# Nanobody substitutions at the interface with the repressor YtrA

The target was the HTH-type transcriptional repressor YtrA from the Terrabacteria group.

Target sequence: MYVDFEAGIPIWMQLVDEFTRRIVSGAWAPGARVPSVRELAAELGVNPNTAQRALAELERRELCRTERTAGRFITDSAERVDALRIELAQLSADDYIRAARGLGLTHEQAQQLITSSWHSYDLNPEGR

Starting nanobody, numbered sequentially: EVQLVESGGGLVQAGGSLRLSCVASGILFSYGIMAWYRQPPGNERDWVATILFDIKEYADSVKGRFTVSRDNAKNTLYLQMNSLEPEDTATYYCWDNYNRIWGQGTLVTVSS

Backbone model:
């Protein structure tokens, strides 16, 4: 797996961002075991201490937990993962609302556009 | 038509303060790492500060003087710069790490 690290920005922060996206996308499913620090460091080409620091931040945010002898696991709280998805999507939602209001759409029209467009993606997921 | 627009730069005396703003417009979803960089005259672009969620990190040269913050409701990244020194003179750039885009920059000049 390849992560394109930006020079200057602390690598551990870039890992927090990457790992968060794995959780949100479901690549790291709720309740699943997280790869070990050494496995992640080898996979990503980073210092083990850097990977450990990123995982510690995920724990601080309650996105994963360490079980003494069993390893580290992604939260099994679907509610917490959903809250994170909504938080990450909020800026896009705000942009849509501003554009729709700027064009004079009513609340009902804006909702209907989302509904119809959503169904269009169900029929043609590549056509967004 | 995705873009970042910085503002708030200008001429200030040493010891003074400025607040820079970076407004994202036309942006597809990006709620991840945002950063400030600066390019001193005749030099390379250097990292200044980064924010991810509530996590903030700073270059050693600005710690204690600069504060990065984000107002997600306004789609705006800020850099509060206090106790400015002539060495802080640079064009300051906003960076969206997910979309890999730069703003056009805002010039800060700190006079002795």
């Amino acid at each position: 797996m390849y992560v394109d690290f930006e020079a200057g920005i602390p690598i551990w922060m870039q890992l927090v961002d990457e790992f968060t996206r794995r959780i949100v996308s479901g690549a790291w499913a709720p309740g699943a075991r997280v790869p070990s620090v050494r496995e992640l460091a080898a996979e990503l080409g980073v210092n083990p201490n850097t990977a450990q620091r990123a995982l510690a931040e995920l724990e601080r945010r309650e996105l994963c937990r360490t079980e003494r002898t069993a390893g580290r696991f992604i939260t099994d709280s679907a509610e917490r993962v959903d809250a994170l998805r909504i938080e990450l999507a909020q800026l896009s939602a705000d942009d849509y609302i501003r554009a729709a209001r700027g064009l004079g759409l009513t609340h009902e029209q804006a909702q209907q556009l989302i509904t119809s467009s959503w169904h269009s993606y169900d029929l043609n997921p590549e056509g967004r | 038509e995705v873009q970042l627009v910085e503002s708030g730069g200008g001429l200030v005396q040493a010891g003074g303060s400025l607040r820079l703003s970076c407004v994202a417009s036309g942006i597809l979803f990006s709620y991840g790492i945002m950063a400030w960089y600066r390019q001193p005259p005749g030099n390379e672009r250097d990292w200044v500060a980064t924010i991810l969620f509530d996590i903030k990190e700073y270059a050693d040269s600005v710690k204690g003087r600069f504060t990065v913050s984000r107002d997600n409701a306004k789609n705006t990244l800020y850099l509060q710069m206090n106790s400015l020194e002539p060495e802080d003179t640079a064009t300051y750039y906003c960076w969206d790490n997910y979309n890999r885009i730069w703003g056009q920059g805002t010039l800060v000049t700190v006079s002795s």

All structures and binding outcomes here were predicted by computation, and none was measured.

## 1. Positions 29, 53 and 98

F29S/F53G/Y98F weakened predicted binding relative to the starting design, which remained the reference. In CDR2, Phe53 had rested against target Thr20, Arg61 and Leu88, whereas glycine only grazed Arg61. The pose shifted, with Ser29 making little contact and Phe98 lying against target Asp17, Arg21 and Leu88. Removing the ring at 53 may have been costly, but that change was not isolated.

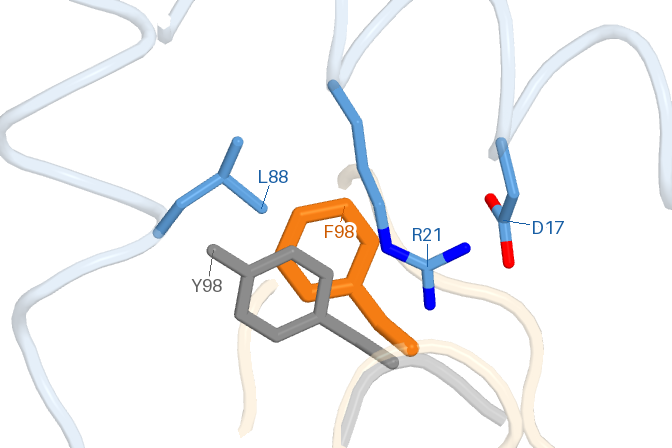
Y98F near target Asp17, Arg21 and Leu88, with the old binder overlaid on the new pose (old side chain gray, new orange, target blue). In every panel, a dashed line is a polar contact in that particular model; the text goes by what most predictions agree on, which may be fewer bonds.

## 2. Positions 27 and 35

With I27K/A35W, the binder's modelled hold loosened greatly. No reliable pose emerged, so the explanation was tentative. Ala35 had sat against target Ile9, probably leaving too little room for tryptophan, although Lys27 may also have contributed.

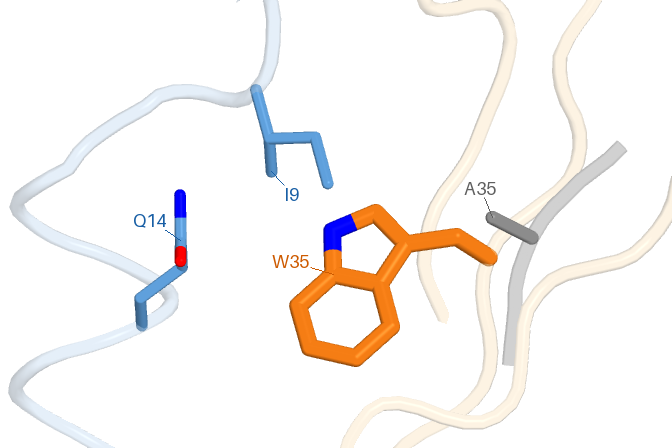
A35W with target Ile9 and Gln14.

## 3. Positions 29 and 55

Evaluation of F29Y/I55L showed that it neither helped nor hurt predicted binding. Phe29 had only brushed target Leu88, and tyrosine found no lasting partner. Leu55 kept isoleucine's contacts with target Trp12 and Glu57 but lost Met13, suggesting that either aliphatic shape was acceptable. The reference stood.

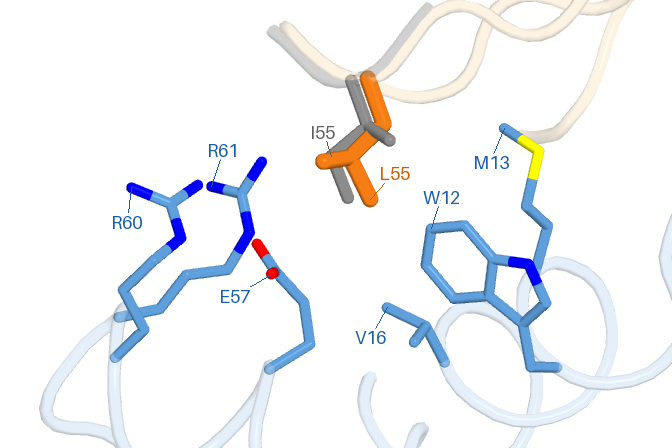
I55L with target Trp12, Met13 and Glu57.

## 4. Positions 50 and 100

The effect of T50Y/R100H was to reduce computed binding sharply. Thr50 had touched target Met13. The larger tyrosine also reached Ile9 and Pro10 and hydrogen-bonded to the Gly8 backbone, but binder Ala35 lost Ile9 and binder Tyr37 lost its bond to the target's Ala7 backbone. In CDR3, His100 gave up arginine's salt bridges to target Asp4 and Glu6. The added contacts apparently did not repay these losses.

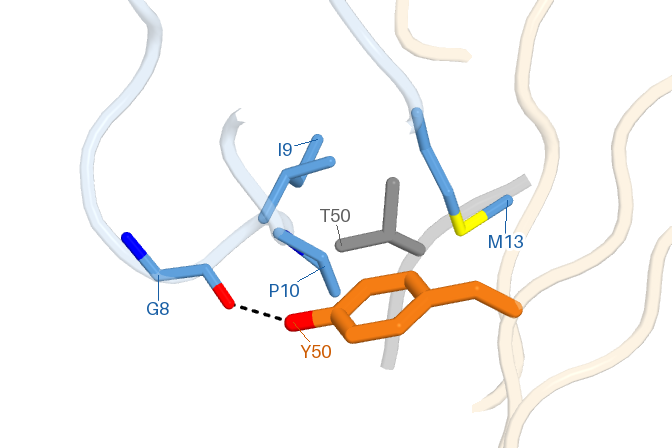
T50Y with target Gly8, Ile9, Pro10 and Met13.

## 5. Positions 31 and 52

For Y31N/L52H, the prediction was weaker binding than the reference. In CDR1, Asn31 only skimmed target Glu87 and Leu88, where tyrosine had made firm contact. His52 gained a hydrogen bond to target Asp17 but lost leucine's contact with Met13. A polar ring may have suited this partly hydrophobic patch less well.

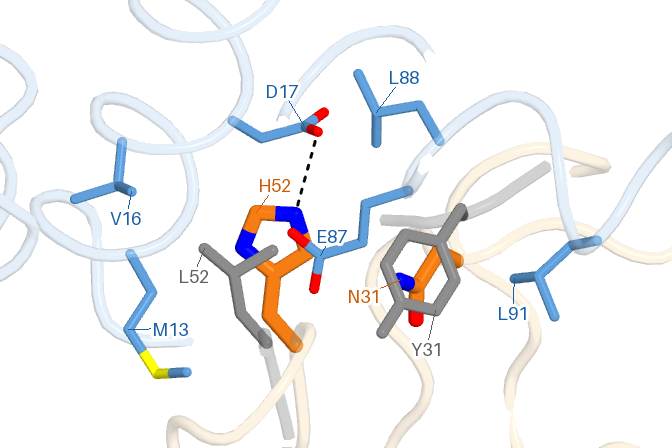
L52H and Y31N with target Met13, Val16, Asp17, Glu87 and Leu88.

## 6. Positions 29, 55 and 99

With F29S/I55L/N99R, the predicted hold tightened, and this mutant became the reference. Unlike the loosely engaged phenylalanine, Ser29 hydrogen-bonded to target Glu87 and touched Leu91. Arg99 formed a salt bridge with target Asp95, where asparagine had lacked a partner. The backbones of binder Ser25 and Ile27 also bonded to target Arg98 and Asp94, respectively. Leu55 behaved as in the neutral mutant 3, so the gain probably came from position 29, position 99 or both.

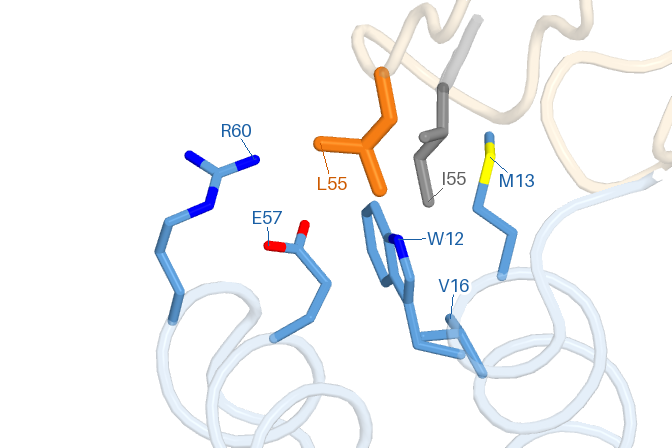
I55L with target Trp12, Val16 and Glu57.

## 7. Positions 28 and 53

When L28I/F53K was assessed, modelled binding proved about the same, and the reference was kept. Residue 28 stayed at the fringe of target Leu91. Lys53 lay against target Arg61 as phenylalanine had, perhaps through its long aliphatic stem, although binder Asp54 lost its salt bridge to that arginine. An aromatic ring seemed dispensable here.

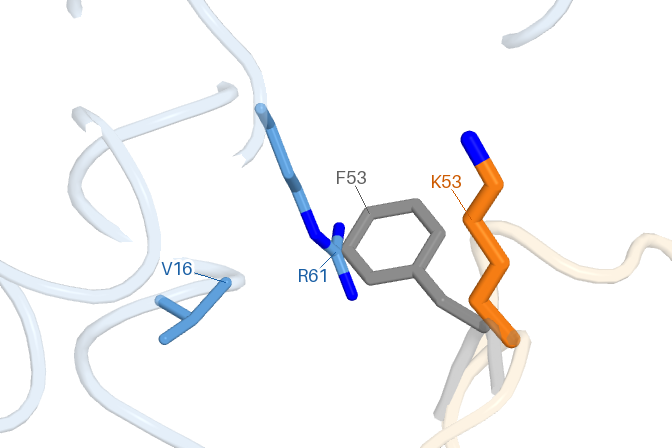
F53K with target Val16 and Arg61.

## 8. Positions 30 and 31

What S30D/Y31S did to predicted binding was improve it, and both substitutions entered the reference. The contacts did not explain the gain. Ser31 kept only target Leu88, whereas tyrosine had also touched Leu84 and Glu87. Asp30 replaced an unengaged serine and placed a like charge near target Glu87.

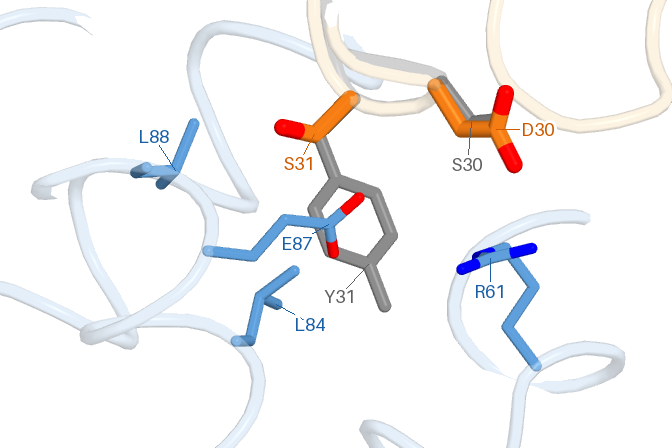
Y31S and S30D with target Leu84, Glu87 and Leu88.

## 9. Positions 29 and 31

S29F/S31A was predicted to bind far more weakly than the reference. Phe29 lost serine's contacts with target Glu87 and Leu91, while Ala31 traded Leu88 for those two residues. The backbone bonds from binder Ser25 and Ile27 disappeared as well, suggesting that the serines had helped seat CDR1 along the target helix.

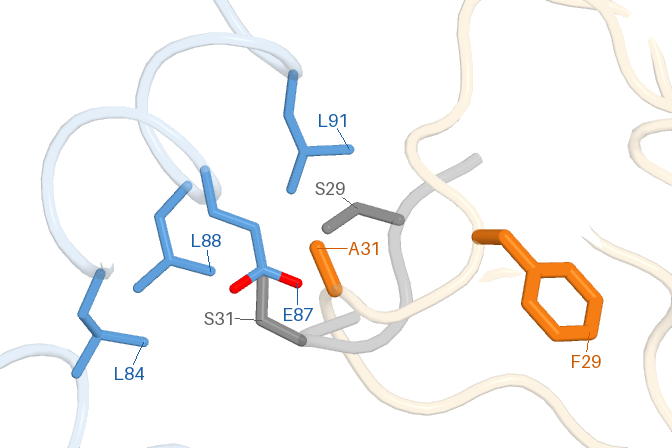
S31A and S29F with target Glu87, Leu88 and Leu91.

## 10. Positions 27 and 99

With I27V/R99Y, the computed hold on the target loosened. The shorter Val27 kept its backbone bond to target Asp94 but no longer reached Gln90 or Leu91. Tyr99 exchanged the salt bridge with target Asp95 for a hydrogen bond to Asp94. Either reduced packing or the lost charge could have been responsible.

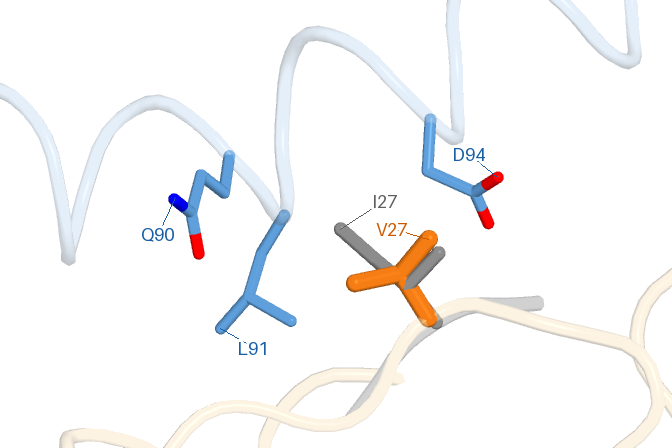
I27V with target Gln90, Leu91 and Asp94.

## 11. Positions 28, 29 and 54

Evaluation of L28E/S29L/D54N showed that it hurt predicted binding severely. Glu28 brought a negative charge close to target Asp94, Leu29 lost serine's bond to target Glu87, and Asn54 gave up the salt bridge with target Arg60. Binder Ser25 and Ile27 also lost contacts. Each substitution was a plausible liability, and their effects could not be separated.

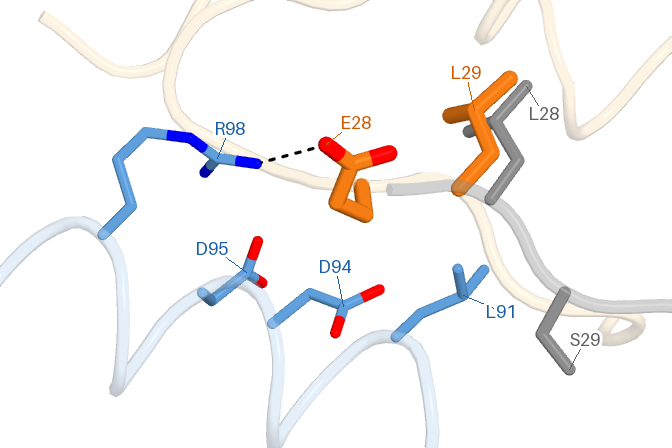
L28E and S29L near target Leu91, Asp94 and Arg98, with the old binder overlaid on the new pose.

## 12. Positions 54 and 100

The D54W/R100S mutant reduced modelled binding. Trp54 leaned against target Arg61 in place of aspartate's salt bridge to Arg60, and Ser100 made no lasting contact with the acidic target loop carrying Asp4 and Glu6. The new packing apparently did not offset the lost charge pairing.

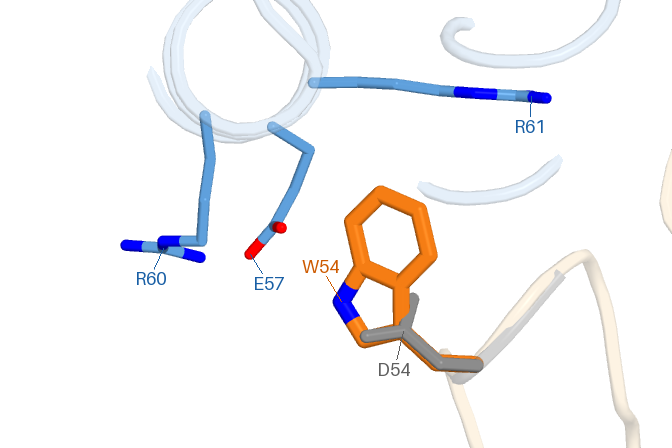
D54W with target Glu57, Arg60 and Arg61.

## 13. Positions 27 and 100

For I27P/R100I, the predicted result was weakened binding. Pro27 still touched target Leu91 and Asp94 but lost Gln90 and the backbone bond to Asp94, as expected for a residue without an amide hydrogen. Ile100 lost arginine's salt bridges, so proline could not be blamed alone.

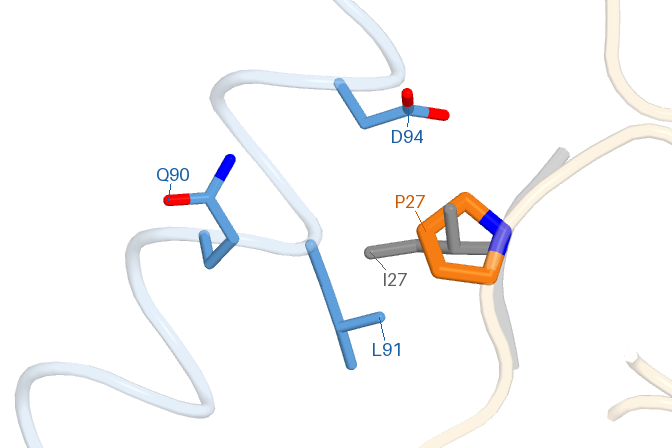
I27P with target Gln90, Leu91 and Asp94.

## 14. Positions 27 and 33

With I27L/I33M, the modelled hold grew tighter, making this mutant the reference. Leu27 preserved isoleucine's contacts. Ile33 had touched target Gln14 and Asp17, whereas the flexible Met33 reached Ile9, Met13 and Gln14, plausibly a better hydrophobic match. Binder Ser31 also took over from Ser29 in hydrogen bonding to target Glu87. Neither substitution was tested alone.

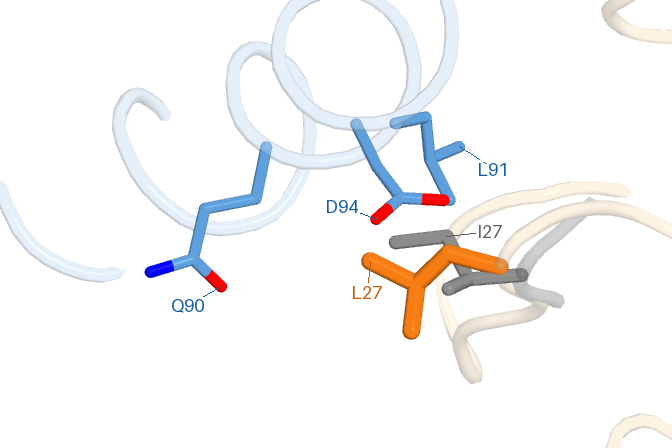
I27L with target Gln90, Leu91 and Asp94.

## 15. Positions 57, 98 and 100

On evaluation, E57A/Y98R/R100L left predicted binding essentially unchanged, and it was not carried forward. Ala57 lost glutamate's salt bridge to target Arg53 and most of its packing, while Leu100 lost the bridges to target Asp4 and Glu6. Binder Arg98 kept tyrosine's contacts with target Leu91 and Ser92 and added a bond to the Leu88 backbone, but approached the like-charged Arg21. Either that bond compensated or the lost bridges mattered less than they appeared to.

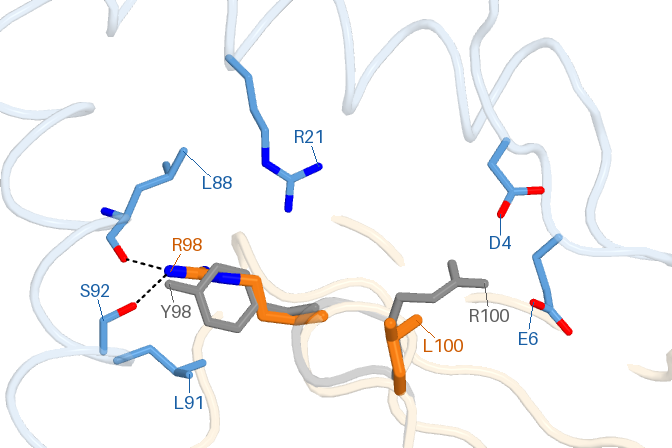
Y98R and R100L with target Asp4, Glu6, Arg21, Leu88 and Ser92.

## 16. Positions 29 and 31

The effect of S29E/S31Q was to lower predicted binding. Glu29 gained a salt bridge to target Arg21 but sat near the like-charged Glu87. Gln31 hydrogen-bonded to target Arg61, abandoning serine's contacts with Glu87 and Leu88. The longer side chains seemed to fit this helix less well.

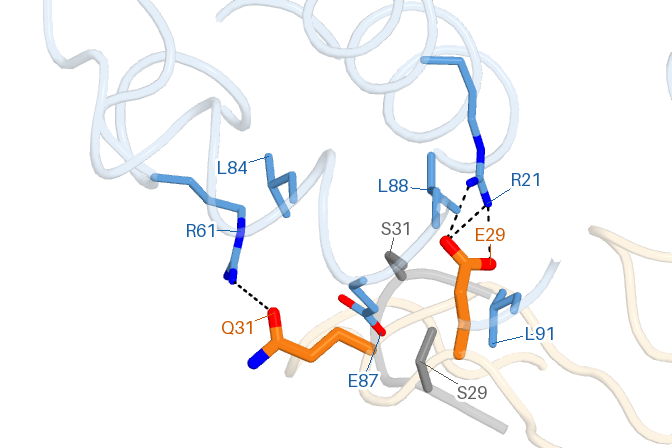
S29E and S31Q with target Arg21, Arg61, Glu87 and Leu88.

## The final design

Mutant 14 was the best overall, with a confidently modelled interface and far better predicted binding than the start. It carried I27L/F29S/S30D/Y31S/I33M/I55L/N99R.

Final sequence: EVQLVESGGGLVQAGGSLRLSCVASGLLSDSGMMAWYRQPPGNERDWVATILFDLKEYADSVKGRFTVSRDNAKNTLYLQMNSLEPEDTATYYCWDNYRRIWGQGTLVTVSS

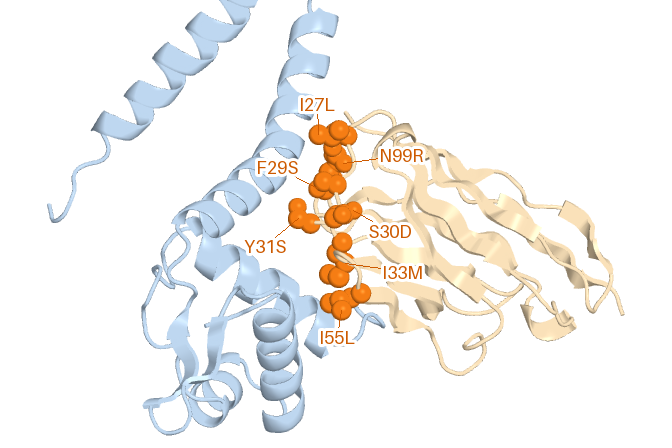
The final complex, with the target pale blue, the binder pale orange and the substituted side chains as orange spheres.

## What the predictions favored

Around target Ile9, Pro10, Trp12, Met13 and Val16, the predictions favored a largely nonpolar binder surface of Met33, Ala35, Trp47, Thr50, Leu52 and Leu55, with Tyr37 bonding to the target backbone. Mutants with large aromatics at 35 or 50 fared especially poorly.

Along the target helix from Glu87 to Arg98, they favored leucine or isoleucine at binder position 27 with its backbone free to hydrogen-bond, serines at 29 and 31 near Glu87, and Arg99 opposite Asp95. Mutants that replaced the serines or put an acid at 28 were predicted to bind more weakly.

Elsewhere, the predictions supported keeping binder Asp54 near target Arg60 and a substantial side chain at 53. Binder Arg100 complemented target Asp4 and Glu6 but was not indispensable. Because the substitutions were always made in groups, these preferences remained inferences.